Side-chain preferences of a minibinder against U6 snRNA phosphodiesterase 1

This site on amniote U6 snRNA phosphodiesterase 1 posed a mixed chemical problem. Exposed backbone groups needed hydrogen-bond partners, while nonpolar patches lay among charged side chains that are costly to shield from water. A 79-residue minibinder was mutated against this surface, with each step made from the current lead and compared with it. All structures and outcomes were computed, so the effects are plausible predictions that no experiment has verified.

Target sequence: MREDFLDLLDMLLAHAQTYVPRLVQMEAFHVSLSQSVVLRHHWIVPFVQALKDRLASFQRFFFTANRVKIYTNQEKTRTFVGLEVTSGHPQFLDLVLEVDRVMEEFDLTTFYQDPSFHVSLAWCVGDARLQLEGRCLRELQNIVDEFEDPEMVLRAHAEQVRCKSGNKFFSMPLK

Starting binder sequence: MKKISDEDVDFEPFQKQPSLIQFLAFLRDQGFSNEEIYEIALEEFPEIIKELLEKHSREEIILVISHLFPVKFNPIEPQ

The two are predicted to dock like this:
């Protein structure tokens, strides 16, 4: 984890907590490429191999996620503070199409039609959108925009896709 | 108690509940145990869980939670 990203995260979390004190940091930072599914144990290795084979020729790319957005789950029982991808969206769409082809081969649910690619930073119980949108959101965006070298902190290189099953991680490198 | 095989459990009723599946996966990513996830899900999605309990045991539902599988990219990892 980069120290300057953690500094930005600490600043964003501390500020958002003045509006919603129950916000907590996410345990991990990722961009989702699929809906979560349930997969039988004997399908894991074939599924991962199919992903590796398809993604091996997918060109690596750079992306930036610097737009602060507030998200909820469908039931509005959890609220998330995240960074939306602002550069690299077409490459993420192409990546999801490749992932979706594997999902279809295994008769699994494909991703959302108009996805918002983002990295969740923090979350809380309940619907906190009224507290977080508007003034808080503008202030969080100012923190991101004024942070030292924001493109160096918020720009990342997409080099691999990872899956997690229980305690096991699988890595599928891009080209 | 004898260990339940995933081949003995019908996954289809769970696959038809995408909002539930996303919620369960989120909780697992935050470090909740499968048993904790089940109890939270019963509180948050009581109608769905009670319907699943008509055809499945608690242990079968917890087994399905252990088979959650997301595909993700981790952009924060150092180069």
């Amino acid at each position: 984890m980069r120290e300057d990203f953690l500094d930005l995260l600490d600043m964003l979390l501390a500020h958002a907590q003045t509006y919603v004190p129950r916000l907590v940091q996410m345990e991990a930072f990722h961009v989702s490429l699929s809906q979560s599914v349930v997969l039988r144990h004997h399908w894991i290795v074939p599924f991962v191999q199919a992903l590796k084979d398809r993604l091996a020729s997918f060109q690596r790319f750079f992306f930036t996620a610097n737009r602060v957005k507030i998200y909820t789950n469908q039931e509005k029982t959890r609220t998330f503070v995240g960074l939306e991808v602002t550069s690299g969206h077409p490459q993420f769409l192409d990546l999801v199409l490749e992932v979706d082809r594997v999902m279809e081969e295994f008769d699994l649910t494909t991703f959302y039609q108009d996805p918002s690619f983002h990295v969740s930073l923090a979350w809380c119980v309940g619907d906190a959108r009224l507290q977080l949108e508007g003034r808080c959101l503008r202030e969080l965006q100012n923190i991101v925009d004024e942070f030292e070298d924001p493109e160096m902190v918020l720009r990342a290189h997409a080099e691999q896709v990872r899956c997690k099953s229980g305690n096991k991680f699988f890595s599928m490198p891009l080209k | 108690m004898k260990k339940i095989s995933d081949e003995d459990v019908d996954f289809e009723p769970f696959q038809k509940q995408p909002s539930l599946i996303q919620f369960l996966a989120f909780l697992r990513d935050q470090g909740f145990s499968n048993e904790e996830i089940y109890e939270i899900a019963l509180e948050e999605f009581p109608e769905i869980i009670k319907e699943l309990l008509e055809k499945h045991s608690r242990e079968e539902i917890i087994l399905v939670i252990s088979h959650l599988f997301p595909v993700k990219f981790n952009p924060i990892e150092p180069q």

The first step changed glutamate 7 to phenylalanine and arginine 28 to proline. Glu7, in a loop, had grazed target Arg40 and His42, and Arg28, in helix 2, had grazed target Lys164 and Gly166. Once both were introduced, the design became a weaker predicted binder. Phe7 rested against target His42, but proline may have disturbed the helix. The starting design remained the lead.

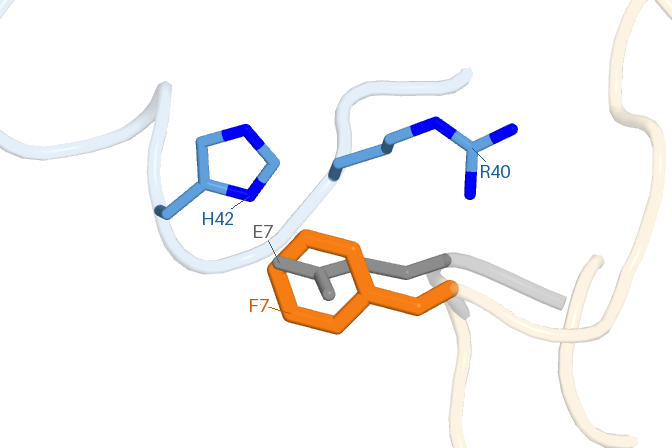
Glutamate 7 to phenylalanine near target Arg40 and His42, with the old side chain gray, the new one orange and target residues blue. Throughout, dashed lines are the polar contacts of just the one model drawn; a bond that most other predictions lack is treated as absent in the text.

Next came glutamine 22 to aspartate and histidine 67 to serine. Gln22, in helix 2, had contacted target Gln35 and the Ser36 backbone, while His67, in helix 5, had lain against target Leu39, Arg40 and His41. Checked in silico, the pair looked like a large downgrade. The variant could not be placed reliably on the target, so its contacts offered no explanation.

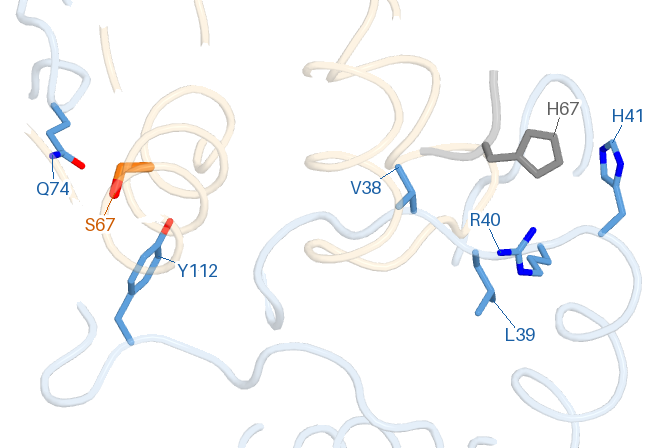
Histidine 67 to serine, overlaid on the earlier pose, near target Leu39, Arg40 and His41.

Glutamine 22 to asparagine was then paired with isoleucine 76 to tyrosine, at a loop position that had touched target Met1, Phe5 and Phe29. The pair seemed to enhance predicted affinity and was carried forward. Asn22 kept the hydrogen bond to the target Ser36 backbone and added one to Tyr112. Tyr76 reached target Val119 and Ala156 and bonded to the Leu154 backbone. Either the shorter amide or the hydroxyl-bearing ring could have improved the fit.

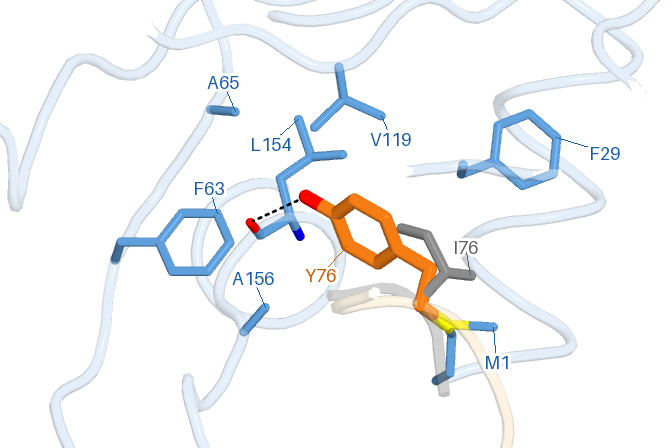
Isoleucine 76 to tyrosine near target Met1, Val119, Leu154 and Ala156.

In helix 1, glutamine 15 to asparagine shortened a residue that had touched target Val37 and bonded to the Val38 backbone. Following this mutation, the target was predicted to be bound better than by the current lead, and Asn15 was kept. Both contacts survived, and its backbone gained a hydrogen bond to target Thr109. The shorter side chain may have drawn the helix closer.

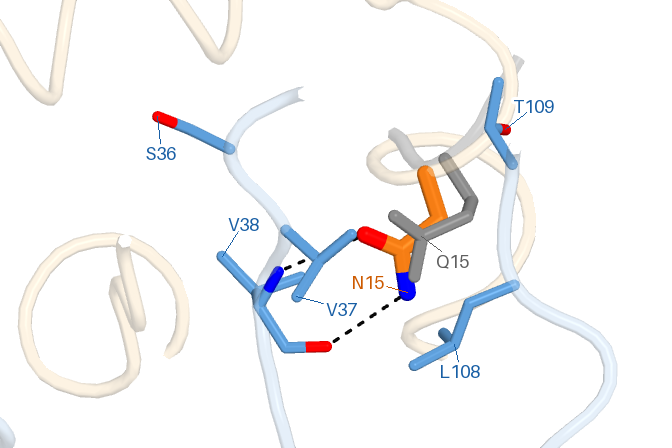
Glutamine 15 to asparagine near target Val37, Val38 and Thr109.

The next step combined glutamate 44 to leucine with phenylalanine 69 to asparagine. Glu44, in helix 3, had bonded to target Thr77 and formed a salt bridge with Arg78. Phe69, in the binder's strand, had nestled among target residues including Leu39, Ile44, Phe47 and Phe170. The model expected binding to fall sharply. Leu44 made no lasting contact, and Asn69 gave up much of the nonpolar packing while bonding to target Ser165. Either loss could have been responsible.

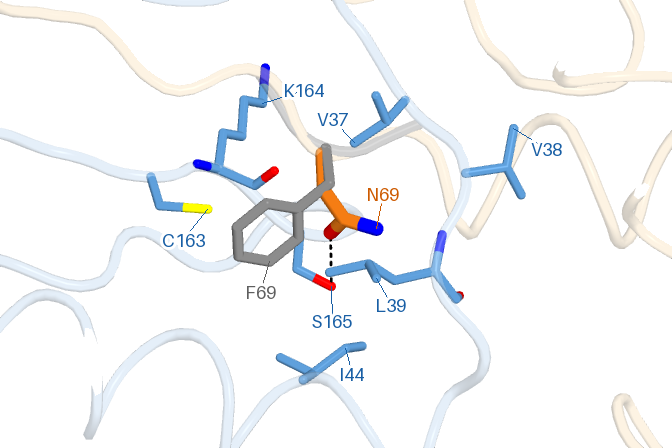
Phenylalanine 69 to asparagine near target Leu39, Ile44 and Ser165.

Asparagine 15 to methionine was tried with phenylalanine 26 to tyrosine. Asn15 had bonded to target Val38 and Thr109, and Phe26, in helix 2, had sat against target Met26, Phe80 and Trp123. The modelled complex held together far less tightly than that of the current lead. No dependable arrangement emerged, leaving it unclear whether the lost amide or the added hydroxyl mattered more.

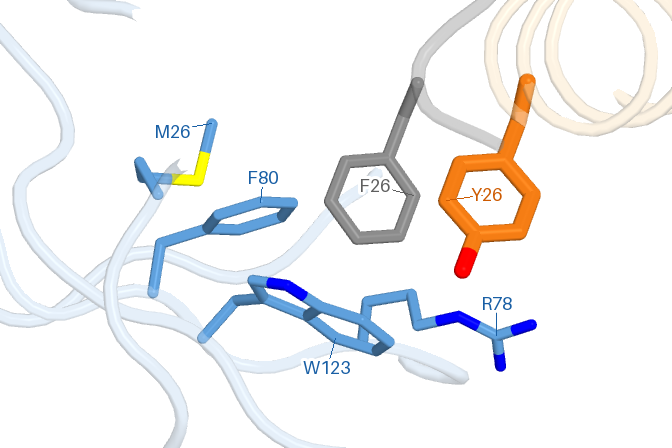
Phenylalanine 26 to tyrosine near target Met26, Phe80 and Trp123.

Aspartate 10 to glutamate and lysine 72 to glutamate followed. Asp10, in a loop, had brushed target Arg40, while Lys72, in the strand, had touched target His30 and paired with the Arg162 backbone. With both introduced, the binder was predicted to be neither tighter nor weaker, and the lead stood. The new residues kept those contacts, suggesting that position 72 worked largely through its backbone, whatever its charge.

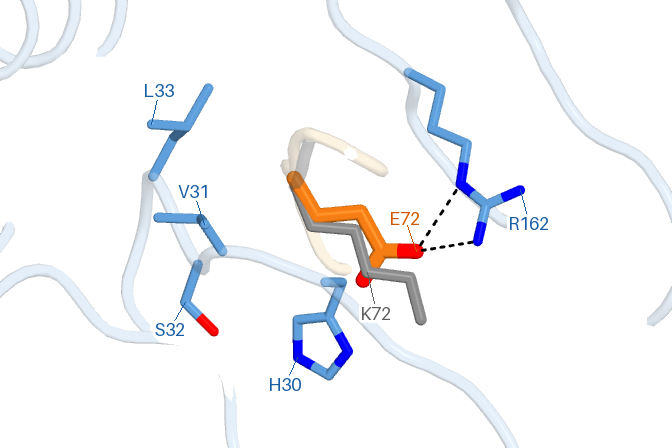
Lysine 72 to glutamate near target His30 and Arg162.

Aspartate 6 to glutamine accompanied phenylalanine 23 to tyrosine. Asp6, in a loop, had bonded to target Arg40 and His41, and Phe23, in helix 2, had leaned on target Arg78. In silico, this looked like a downgrade. Gln6 and Tyr23 added hydrogen bonds to target His41 and Arg78, respectively, so the contacts did not explain the decline. Removing a negative charge near target Arg40 may have contributed.

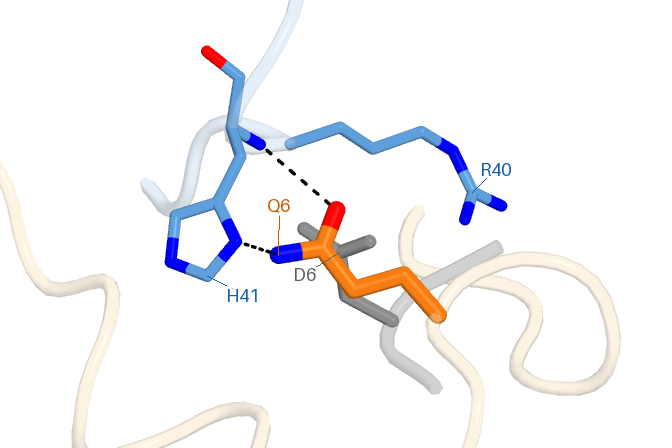
Aspartate 6 to glutamine near target Arg40 and His41.

Glutamate 77 to aspartate shortened a loop residue that had formed a salt bridge with target Arg162. The mutation seemed to leave predicted affinity intact and was not adopted. Asp77 lost the bridge and only skimmed target Met1, suggesting that the ion pair was worth little, as is common where water competes for the charges.

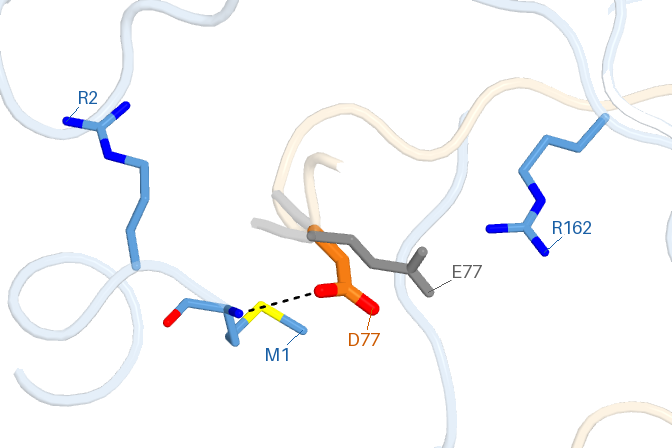
Glutamate 77 to aspartate near target Met1, Arg2 and Arg162.

Histidine 67 to asparagine replaced the ring lying against target Leu39, Arg40 and His41. Afterward, the target was predicted to be bound far worse than by the current lead. Asn67 hydrogen-bonded to target Leu39 and His41 but lost the packing, and binder Leu68 lost contact with target Val38. Polar bonds apparently could not substitute for the ring's broad surface.

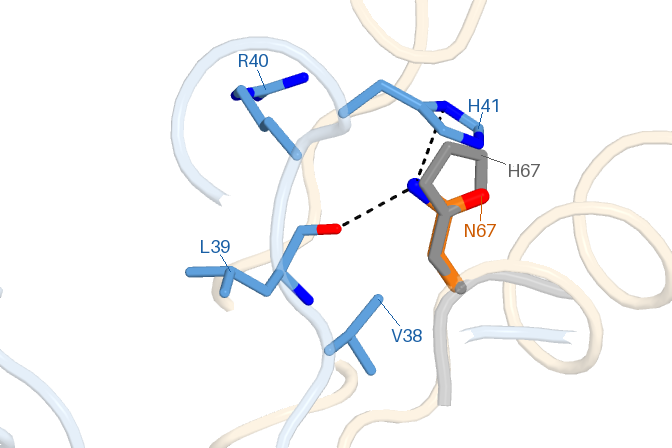
Histidine 67 to asparagine near target Val38, Leu39, Arg40 and His41.

Asparagine 22 to glutamine and tyrosine 76 to isoleucine restored two starting residues. Asn22 had bonded to target Gln35, Ser36 and Tyr112, and Tyr76 had engaged target Phe5, Val119 and Leu154. The model expected binding to fall. Gln22 remained well connected, but Ile76 touched only target Met1 and Phe5, and binder Asn15 lost its bond to target Thr109. The shorter reach at position 76 was a plausible cause, though it was not isolated.

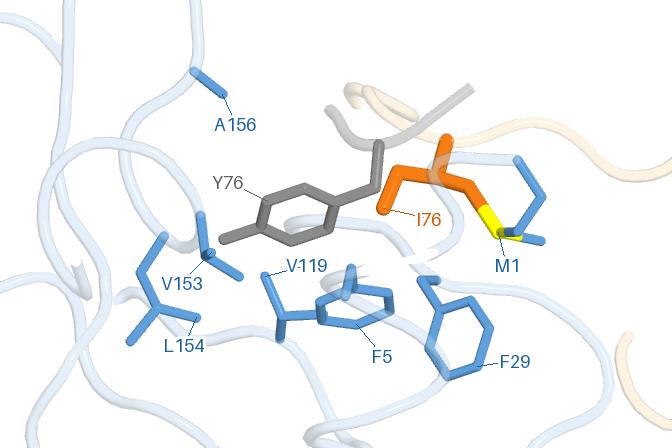
Tyrosine 76 to isoleucine near target Met1, Phe5, Val119 and Leu154.

Phenylalanine 26 to alanine removed the ring facing target Met26, Phe80 and Trp123. The computed complex was far less tightly bound than that of the current lead. Ala26 had no persistent partner, and binder Ser19 and Gln30 lost hydrogen bonds to the target. A methyl group was probably too small to anchor helix 2 on this nonpolar patch.

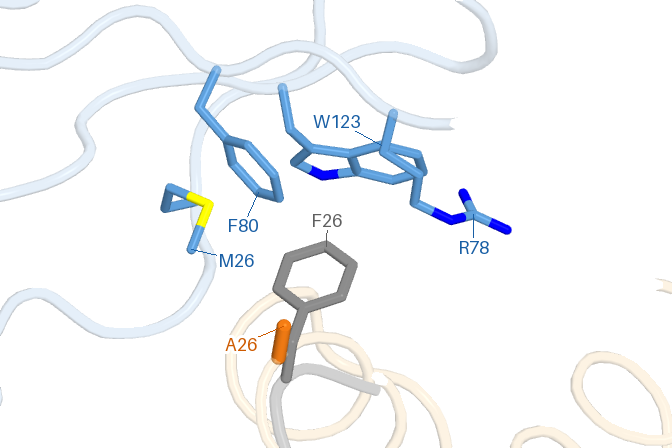
Phenylalanine 26 to alanine near target Met26, Phe80 and Trp123.

Phenylalanine 23 to glutamate was combined with valine 71 to arginine. Phe23 had touched target Arg78, while Val71, in the strand, had paired with the target Leu33 backbone and contacted Ser34, Phe47 and Cys163. Once these were introduced, the design became a weaker predicted binder. Glu23 gained a salt bridge with target Arg78, and Arg71 bonded to target Ser34 and Ser36 but left Leu33, Phe47 and Cys163. The added polar contacts may not have repaid the lost pairing and burial.

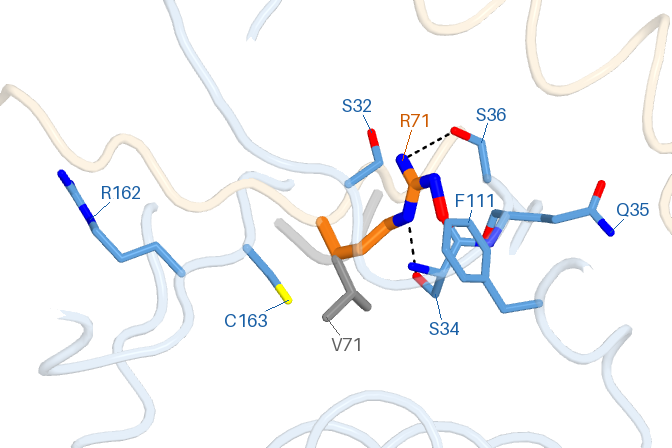
Valine 71 to arginine near target Ser34, Gln35 and Ser36.

Tyrosine 76 to glutamine altered only the residue touching target Phe5, Val119 and Leu154. Checked computationally, it looked like a downgrade. Gln76 contacted just target Met1, which supported the inference that tyrosine's ring and reach to the target backbone were useful in their own right.

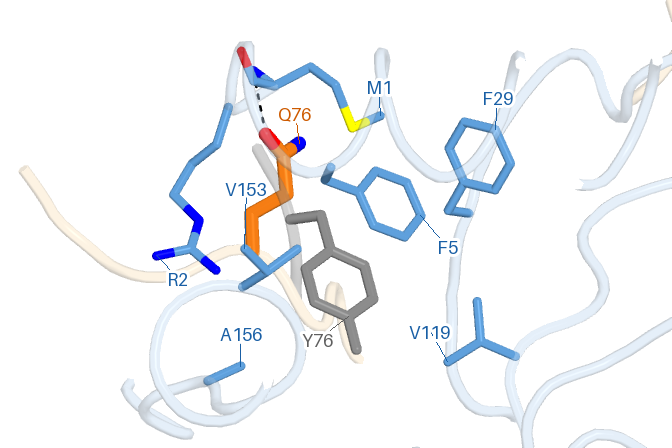
Tyrosine 76 to glutamine near target Met1, Phe5 and Val119.

Proline 70 to serine came with glutamate 77 to valine. Pro70, in the strand, had made glancing contact with target Ser36 and Arg162 through Lys164, and Glu77 had paired with target Arg162. Together the mutations seemed to enhance predicted affinity greatly, and both were kept. Ser70 bonded to target Ser36 and paired with the Lys164 backbone, binder Arg28 engaged target Lys164 and Gly166, and Val77 only grazed target Met1 and Arg2. Serine supplies a backbone NH and a hydroxyl that proline lacks, which may have helped, but the two mutations were not tested apart.

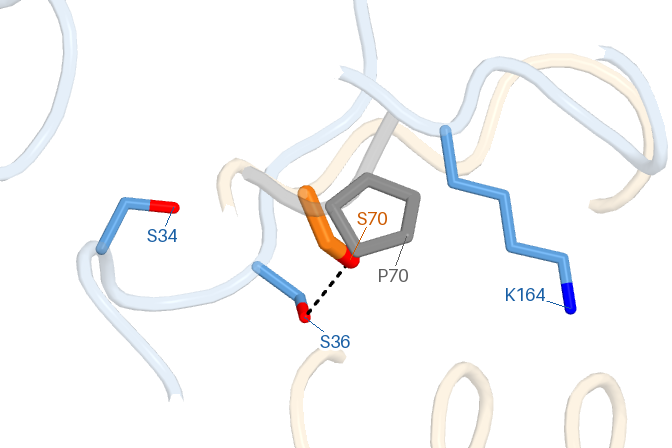
Proline 70 to serine near target Ser34, Ser36 and Lys164.

Phenylalanine 69 to histidine was joined by lysine 72 to serine. Phe69 had contacted target Val37, Leu39, Phe47, Cys163 and Ser165, and Lys72 had touched target His30 close to the like-charged Lys164. The target was predicted to be bound about as well as by the current lead, which was retained. His69 preserved most of the packing and bonded to target Ser165. Both positions kept their backbone pairing, which probably accounted for the tolerance.

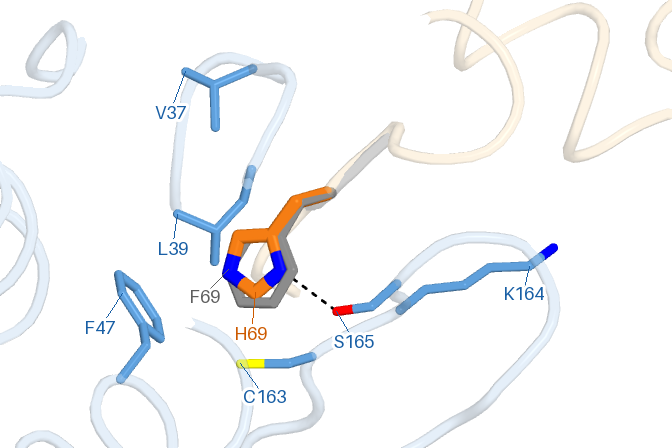
Phenylalanine 69 to histidine near target Leu39, Phe47 and Ser165.

Phenylalanine 69 to valine put a smaller side chain among those same target residues. The model expected binding to hold, and the lead was unchanged. Val69 still paired with the target Val37 backbone and touched Leu39, Phe47 and Ser165, so an aromatic ring appeared unnecessary here.

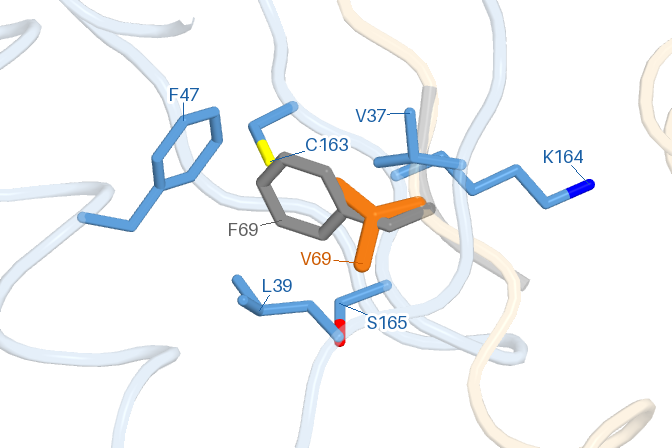
Phenylalanine 69 to valine near target Val37, Leu39 and Phe47.

The best design overall carried glutamine 15 to asparagine, glutamine 22 to asparagine, proline 70 to serine, isoleucine 76 to tyrosine and glutamate 77 to valine. Its interface was modelled with confidence, and it was predicted to bind far better than the starting design.

Final binder sequence: MKKISDEDVDFEPFNKQPSLINFLAFLRDQGFSNEEIYEIALEEFPEIIKELLEKHSREEIILVISHLFSVKFNPYVPQ

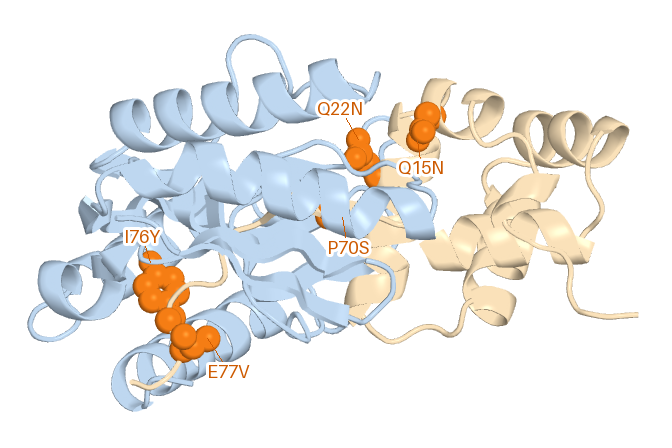
The final complex, with the target pale blue, the binder pale orange and side chains that differ from the start as orange spheres.

Taken together, the predictions favored a binder strand paired with the target backbone and supported by well-fitted rings elsewhere. Single mutations gave the clearest case for four binder residues: Phe26 on the nonpolar patch, His67 against target Leu39 through His41, Tyr76 reaching target Val119 and Leu154, and the short amide of Asn15. Binder Asn22, Ser70 and Val77 were favored only as members of pairs. Position 69 accepted histidine or valine, which preserved contact with target Phe47, and neither the positive charge at 72 nor the salt bridge at 77 appeared necessary. The predictions argued against removing the rings at 26, 67 and 76 and, less certainly, against proline at 28, arginine at 71, asparagine at 69 or loss of the acids at 6 and 44. They tended to favor added hydrogen bonds only where the main packing and backbone pairing survived.